Client: The target is thymidine kinase: MATGNIHLITGPMFSGKTTELARLIRRFIISGRKCIIIKHCSDTRYAEENLEAIYTHDKISMKALSSNNLLTLIPELDKYDVIGIDEGQFFDDLVDFSEAMANRDKKVIIAALNGNFKRELFGNVFKLLPLTETITSLTAICSICKQEASFSKRITEDTEVKLIGGKEVYTAVCRKCFFKR

My starting binder is: DYEKKLAEIHREIAKIMDKKELKKYYKEVKKMYKKKYKKYKNDPDKQKILKRFRLQLKILKKLIE

Computed backbone of the complex, before any changes:
Amino acid sequence: MATGNIHLITGPMFSGKTTELARLIRRFIISGRKCIIIKHCSDTRYAEENLEAIYTHDKISMKALSSNNLLTLIPELDKYDVIGIDEGQFFDDLVDFSEAMANRDKKVIIAALNGNFKRELFGNVFKLLPLTETITSLTAICSICKQEASFSKRITEDTEVKLIGGKEVYTAVCRKCFFKR
Amino acid sequence: DYEKKLAEIHREIAKIMDKKELKKYYKEVKKMYKKKYKKYKNDPDKQKILKRFRLQLKILKKLIE
């Protein structure tokens, strides 16, 4: 019925990309579409939800699947109309998968970093852009000046909100605060 | 609207990539475009994709020089 398409949600860490992805998926579920969200297994703390509901907010459960690869999931995904991808920058096969699903008349909604975090991950987002029909650019709140932030900055000490995360602990900052220290 | 957002995204990325990285990325997108052009040139539903590739290549070329 509807032509497949790709919707990219991008922004820095803490801009609400995952929440926006879930918000859009929830609306498709309410409209009667079959939906699933795919998460990456790159962090063991997020692993092991095979095919289980992830969200219970508002009493609407969402199906989720953790994987390291997207293309191998295609046969399993044929029954879904809408496919969400969280942390899209971690999937090496993001571009090929998203195009294949859109060509199969699926809606693909991708949450991915805007490229302020790791440069090698930006290549997949760059290659995805010409294939996308809709781009949503989110911002965060600058941890220093409290205005809109479009950057993620590495810190050695953080606000009380982001204290753990190993070597790559980051916070959101605006352009001006990014270039100060 | 799409064109403006695309340009804004590329300007932000160009602030954290050097010109060697941008040139490498330009070559990769150009290679993708050639493949997609052959695949989609006669597909009326895909002409907007080809247009978006050309727009992205123009933006990248300006950022490199």

Consultant: All structures and outcomes here are computational predictions, untested by experiment.

Client: Explain briefly how K15I, K46Q and R52Y together change binding.

Consultant: They sharply erode predicted binding, leaving no reliable pose. The binder's K15 lies against target R175, and K46 only grazes N103. R52 hydrogen-bonds to the target's P130 and T132 backbone and forms a salt bridge with E133. Tyrosine cannot reproduce that network, a plausible cause.

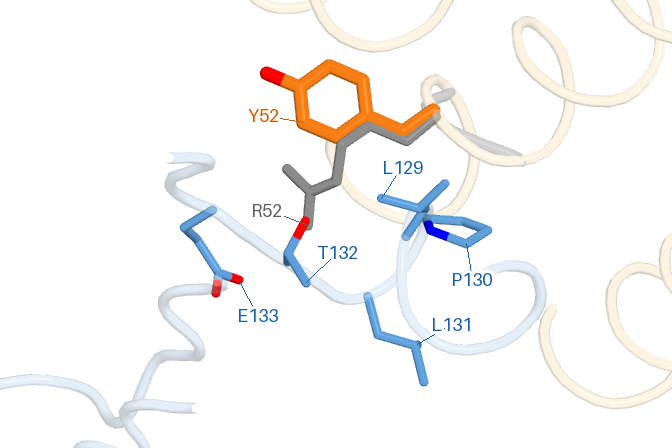
R52Y overlaid on the reference pose near target residues L129 to E133, with the old side chain gray, the new orange and the target blue. The close-ups each come from a single predicted structure, whose polar contacts are dashed; the description keeps to bonds found in a majority of the models.

Client: So if I introduce H10L and I13D, does binding go down?

Consultant: Yes, predicted binding drops steeply, with no convincing placement. Both original residues rest on the target's F126, and a charged aspartate probably suits that aromatic surface poorly.

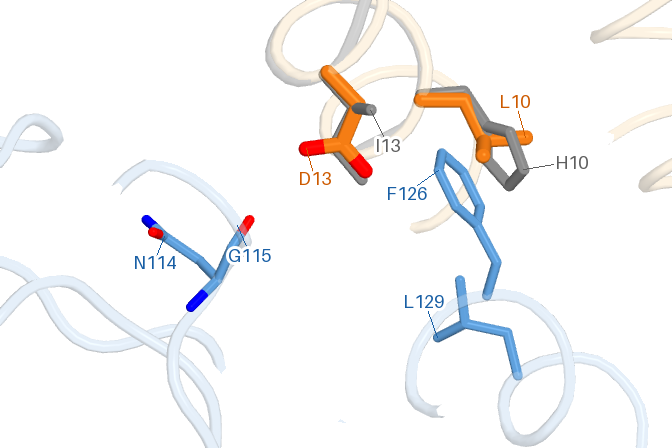
I13D and H10L overlaid on the reference pose near target F126 and L129.

Client: What's the likely effect of E28M with F53L?

Consultant: Likely a large loss in binding, and the pose becomes uncertain. Methionine cannot keep E28's salt bridge to target K127, and leucine offers less surface than F53 for covering target P130 and L131. Either could matter.

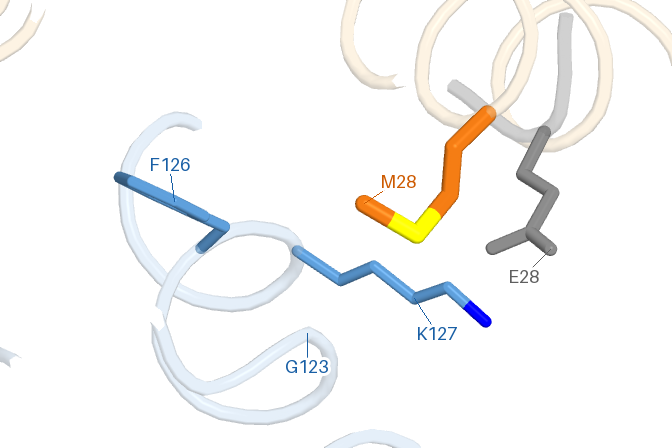
E28M beside target G123, F126 and K127.

Client: I only have budget for variants that improve binding. Does Y2W with Y25F qualify?

Consultant: It qualifies; predicted binding goes up, making this the reference. W2 still hydrogen-bonds to target T132 and touches I135, and trades a hydrogen bond to L129's backbone for one to T132's, plus packing on L129 and P130. F25 gives up a hydrogen bond to the target's F126 backbone but lies against both F126 and K127. Broader nonpolar contact may explain the pair's gain.

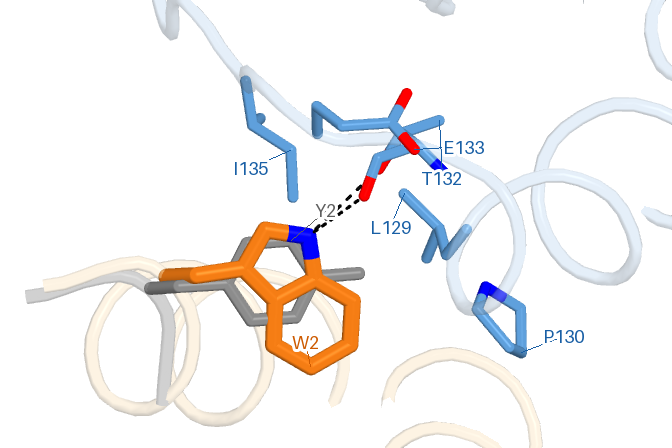
Y2W among target L129, P130, T132 and I135.

Client: Does binding get worse or better with A7P and E12M?

Consultant: Worse, most likely. M12 reaches target N114 and F151, where E12 only brushed F151 and R175, but binder W2 loses a hydrogen bond to T132. Position 7 makes no lasting contact either way, though proline may distort the first helix.

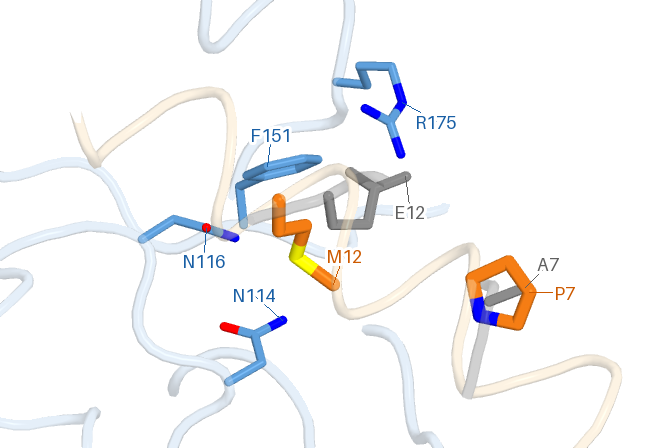
E12M and A7P with target N114, F151 and R175.

Client: How do I9E and R52Y change binding?

Consultant: They severely erode it in the prediction, and no dependable pose remains. I9E puts a charge against the target's hydrophobic F126, L129 and I135, while R52Y again removes the salt bridge to E133. Both are plausible causes.

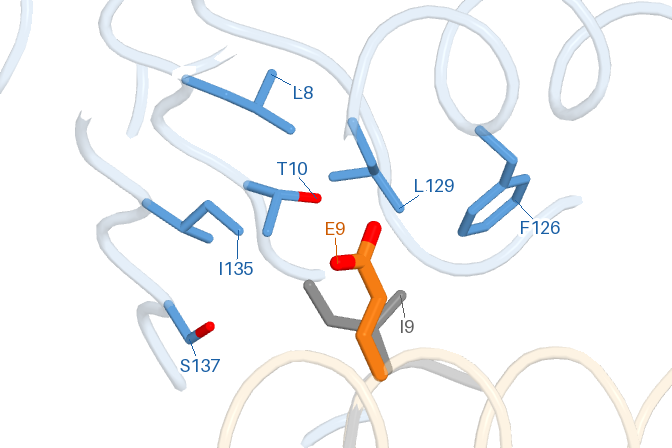
I9E overlaid on the reference pose near target F126, L129 and I135.

Client: If I introduce E12Y and K36Y, does binding go down?

Consultant: Yes, it is predicted to drop. Y12 gains packing on target N114, F126 and F151. Y36 touches target E99 and L131 but lacks K36's salt bridge to E99. That loss may outweigh the additions, even with new polar contacts elsewhere.

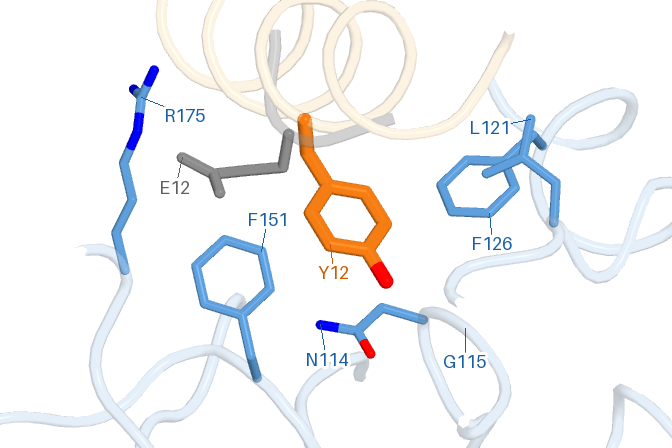
E12Y near target N114, F126 and F151.

Client: What's the likely effect of I9T, K15R and I16M?

Consultant: Likely a large loss in binding. M16 settles against target N116 and F151, and R15 keeps R175 but leaves F179. The smaller, polar T9 only skims target L129, so abandoning isoleucine's hydrophobic patch may be the main cost.

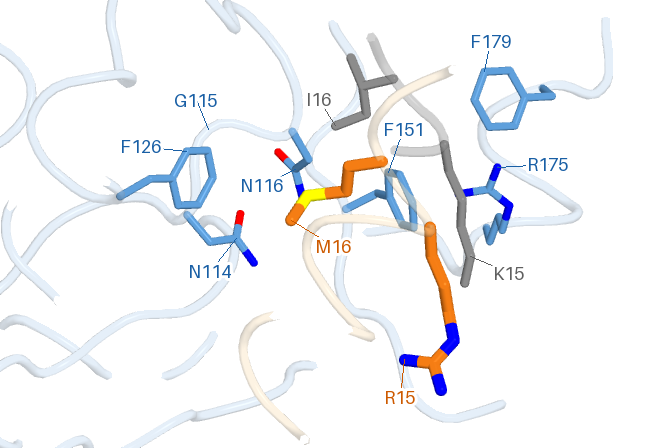
I16M and K15R near target N116, F151, R175 and F179.

Client: Does W2R with I9V earn a place in my budget?

Consultant: It doesn't; predicted binding falls a long way. R2 contacts target E133 but forfeits tryptophan's packing and hydrogen bonds to T132. V9, a carbon short of isoleucine, hardly reaches target L129 and I135. Both changes appear to thin the hydrophobic contact.

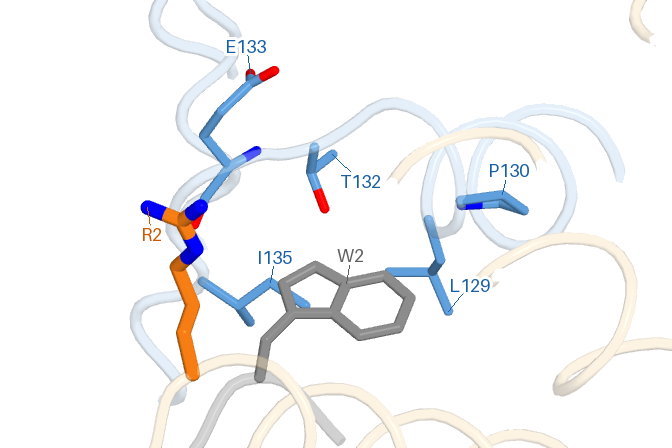
W2R near target L129, T132, E133 and I135.

Client: Is binding worse or better with E28Y and Q56R?

Consultant: Much worse, most likely, with no trustworthy pose. E28's salt bridge to target K127 is again removed. Q56 hydrogen-bonds to the target's F126 backbone beside P130, where the longer, charged arginine may not fit.

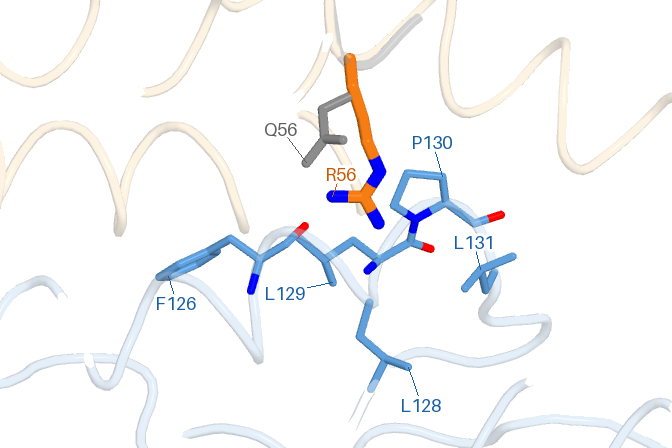
Q56R overlaid on the reference pose near target F126 and P130.

Client: Explain what E21A, Y40F and I49V do to binding.

Consultant: They greatly weaken predicted binding. A21 loses the salt bridge to target R119, F40 lacks the hydroxyl that bonded to E99 and N103, and V49 pulls back from L131. The losses probably add up.

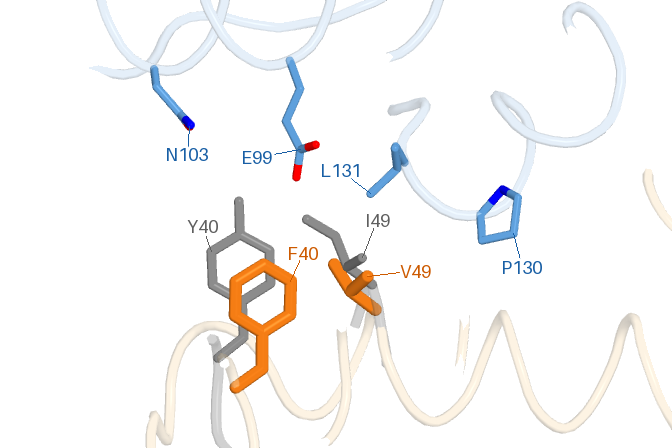
Y40F and I49V with target E99, N103, P130 and L131.

Client: So with E21D, F53V and Q56E, does binding go down?

Consultant: Yes, heavily, by prediction. D21 preserves the salt bridge to target R119, so suspicion falls on the others. V53 keeps target P130 but loses L131, and E56 lacks the amide that donates a hydrogen bond to F126's backbone.

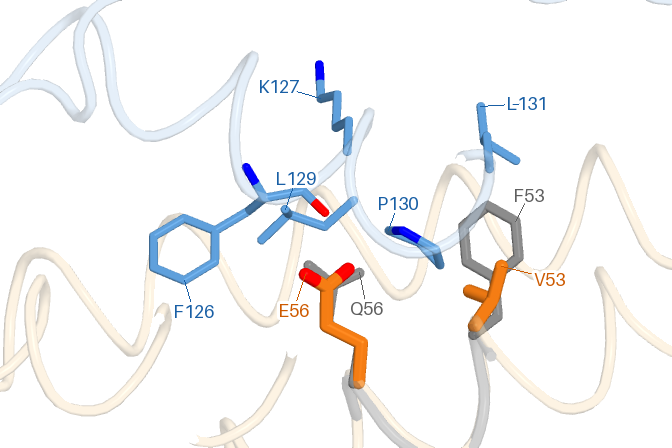
Q56E and F53V near target F126, P130 and L131.

Client: What's the likely effect of W2Y with Q56S?

Consultant: Likely a major loss in binding. Y2, the starting residue, hydrogen-bonds to target L129 and T132 but gives up packing on L129 and P130. Serine seems too short to replace Q56, missing the target's F126 backbone and scarcely meeting P130.

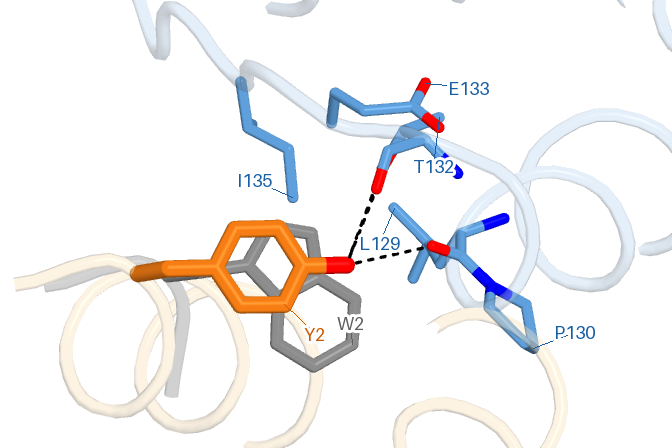
W2Y near target L129, P130, T132 and I135.

Client: Does the combination W2I, H10L and K36H qualify for my budget?

Consultant: It qualifies; predicted binding rises, and this becomes the reference. I2 exchanges tryptophan's hydrogen bonds for packing along target T132 to I135. L10 rests on target L129, which histidine only grazed, and H36 holds E99 through a hydrogen bond instead of a salt bridge. No single mutation can take the credit, but H10L's presence here points to I13D as the earlier problem.

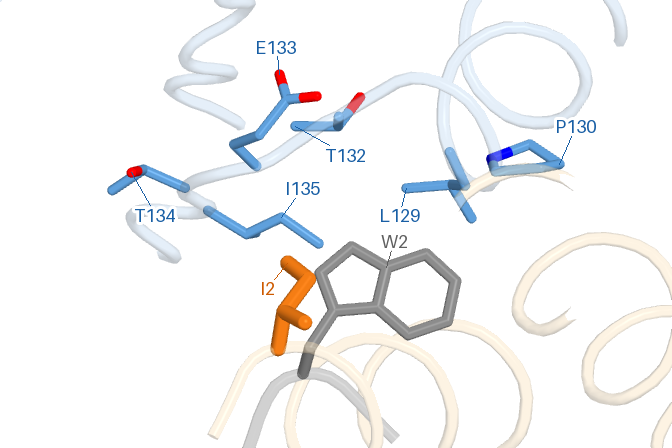
W2I along target T132, E133, T134 and I135.

Client: Does binding get worse or better with K5M and E12I?

Consultant: Far worse, most likely. M5 still touches target I135 but loses K5's hydrogen bond to its backbone. I12 gains target F151, while binder I16 loses F151 and F179, and K15 loses packing on R175. The first helix may be seated less well.

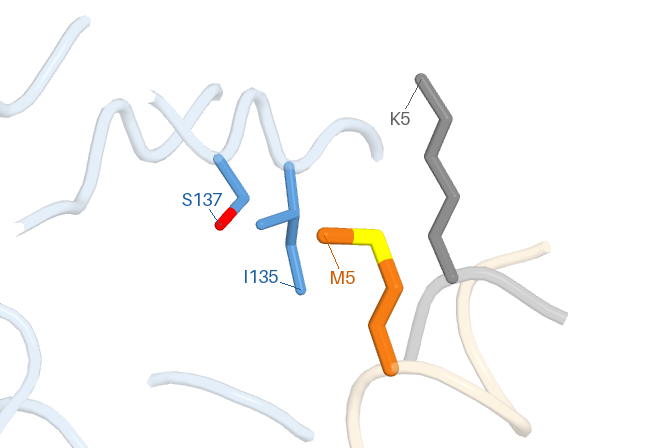
K5M beside target I135 and S137.

Client: Which design comes out best, and what does this target want?

Consultant: The best predicted binder comes from step fourteen, carrying Y2I, H10L, Y25F and K36H relative to the start: DIEKKLAEILREIAKIMDKKELKKFYKEVKKMYKKHYKKYKNDPDKQKILKRFRLQLKILKKLIE

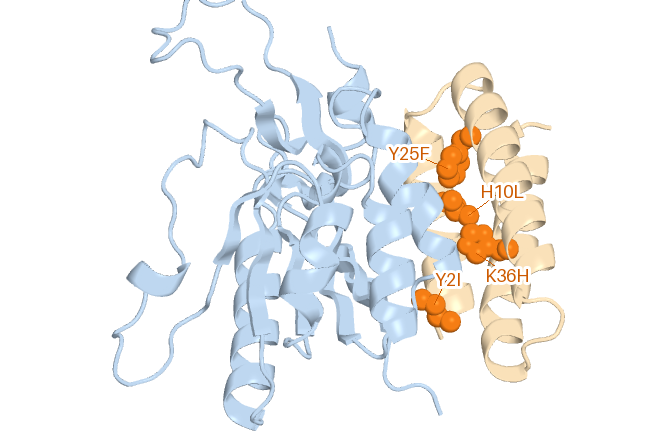
The final complex, target pale blue and binder pale orange, with side chains changed from the start as orange spheres.

Consultant: The predictions favor hydrophobic coverage of the target's F126, L129, P130, L131 and I135, supplied by binder I2, L6, I9, L10, I13, F25, I49 and F53. Around that, they favor polar partners: binder K5 and Q56 for the target's backbone, R52 for backbone and E133, E21 for R119, E28 for K127, and H36 and Y40 for E99.

They disfavor shrinking or charging the hydrophobic residues, especially I9, and stripping away those polar partners. Replacing binder E12 with larger nonpolar or aromatic residues adds contacts but never accompanies a predicted gain. Since every step combines mutations, each position's preference remains an inference.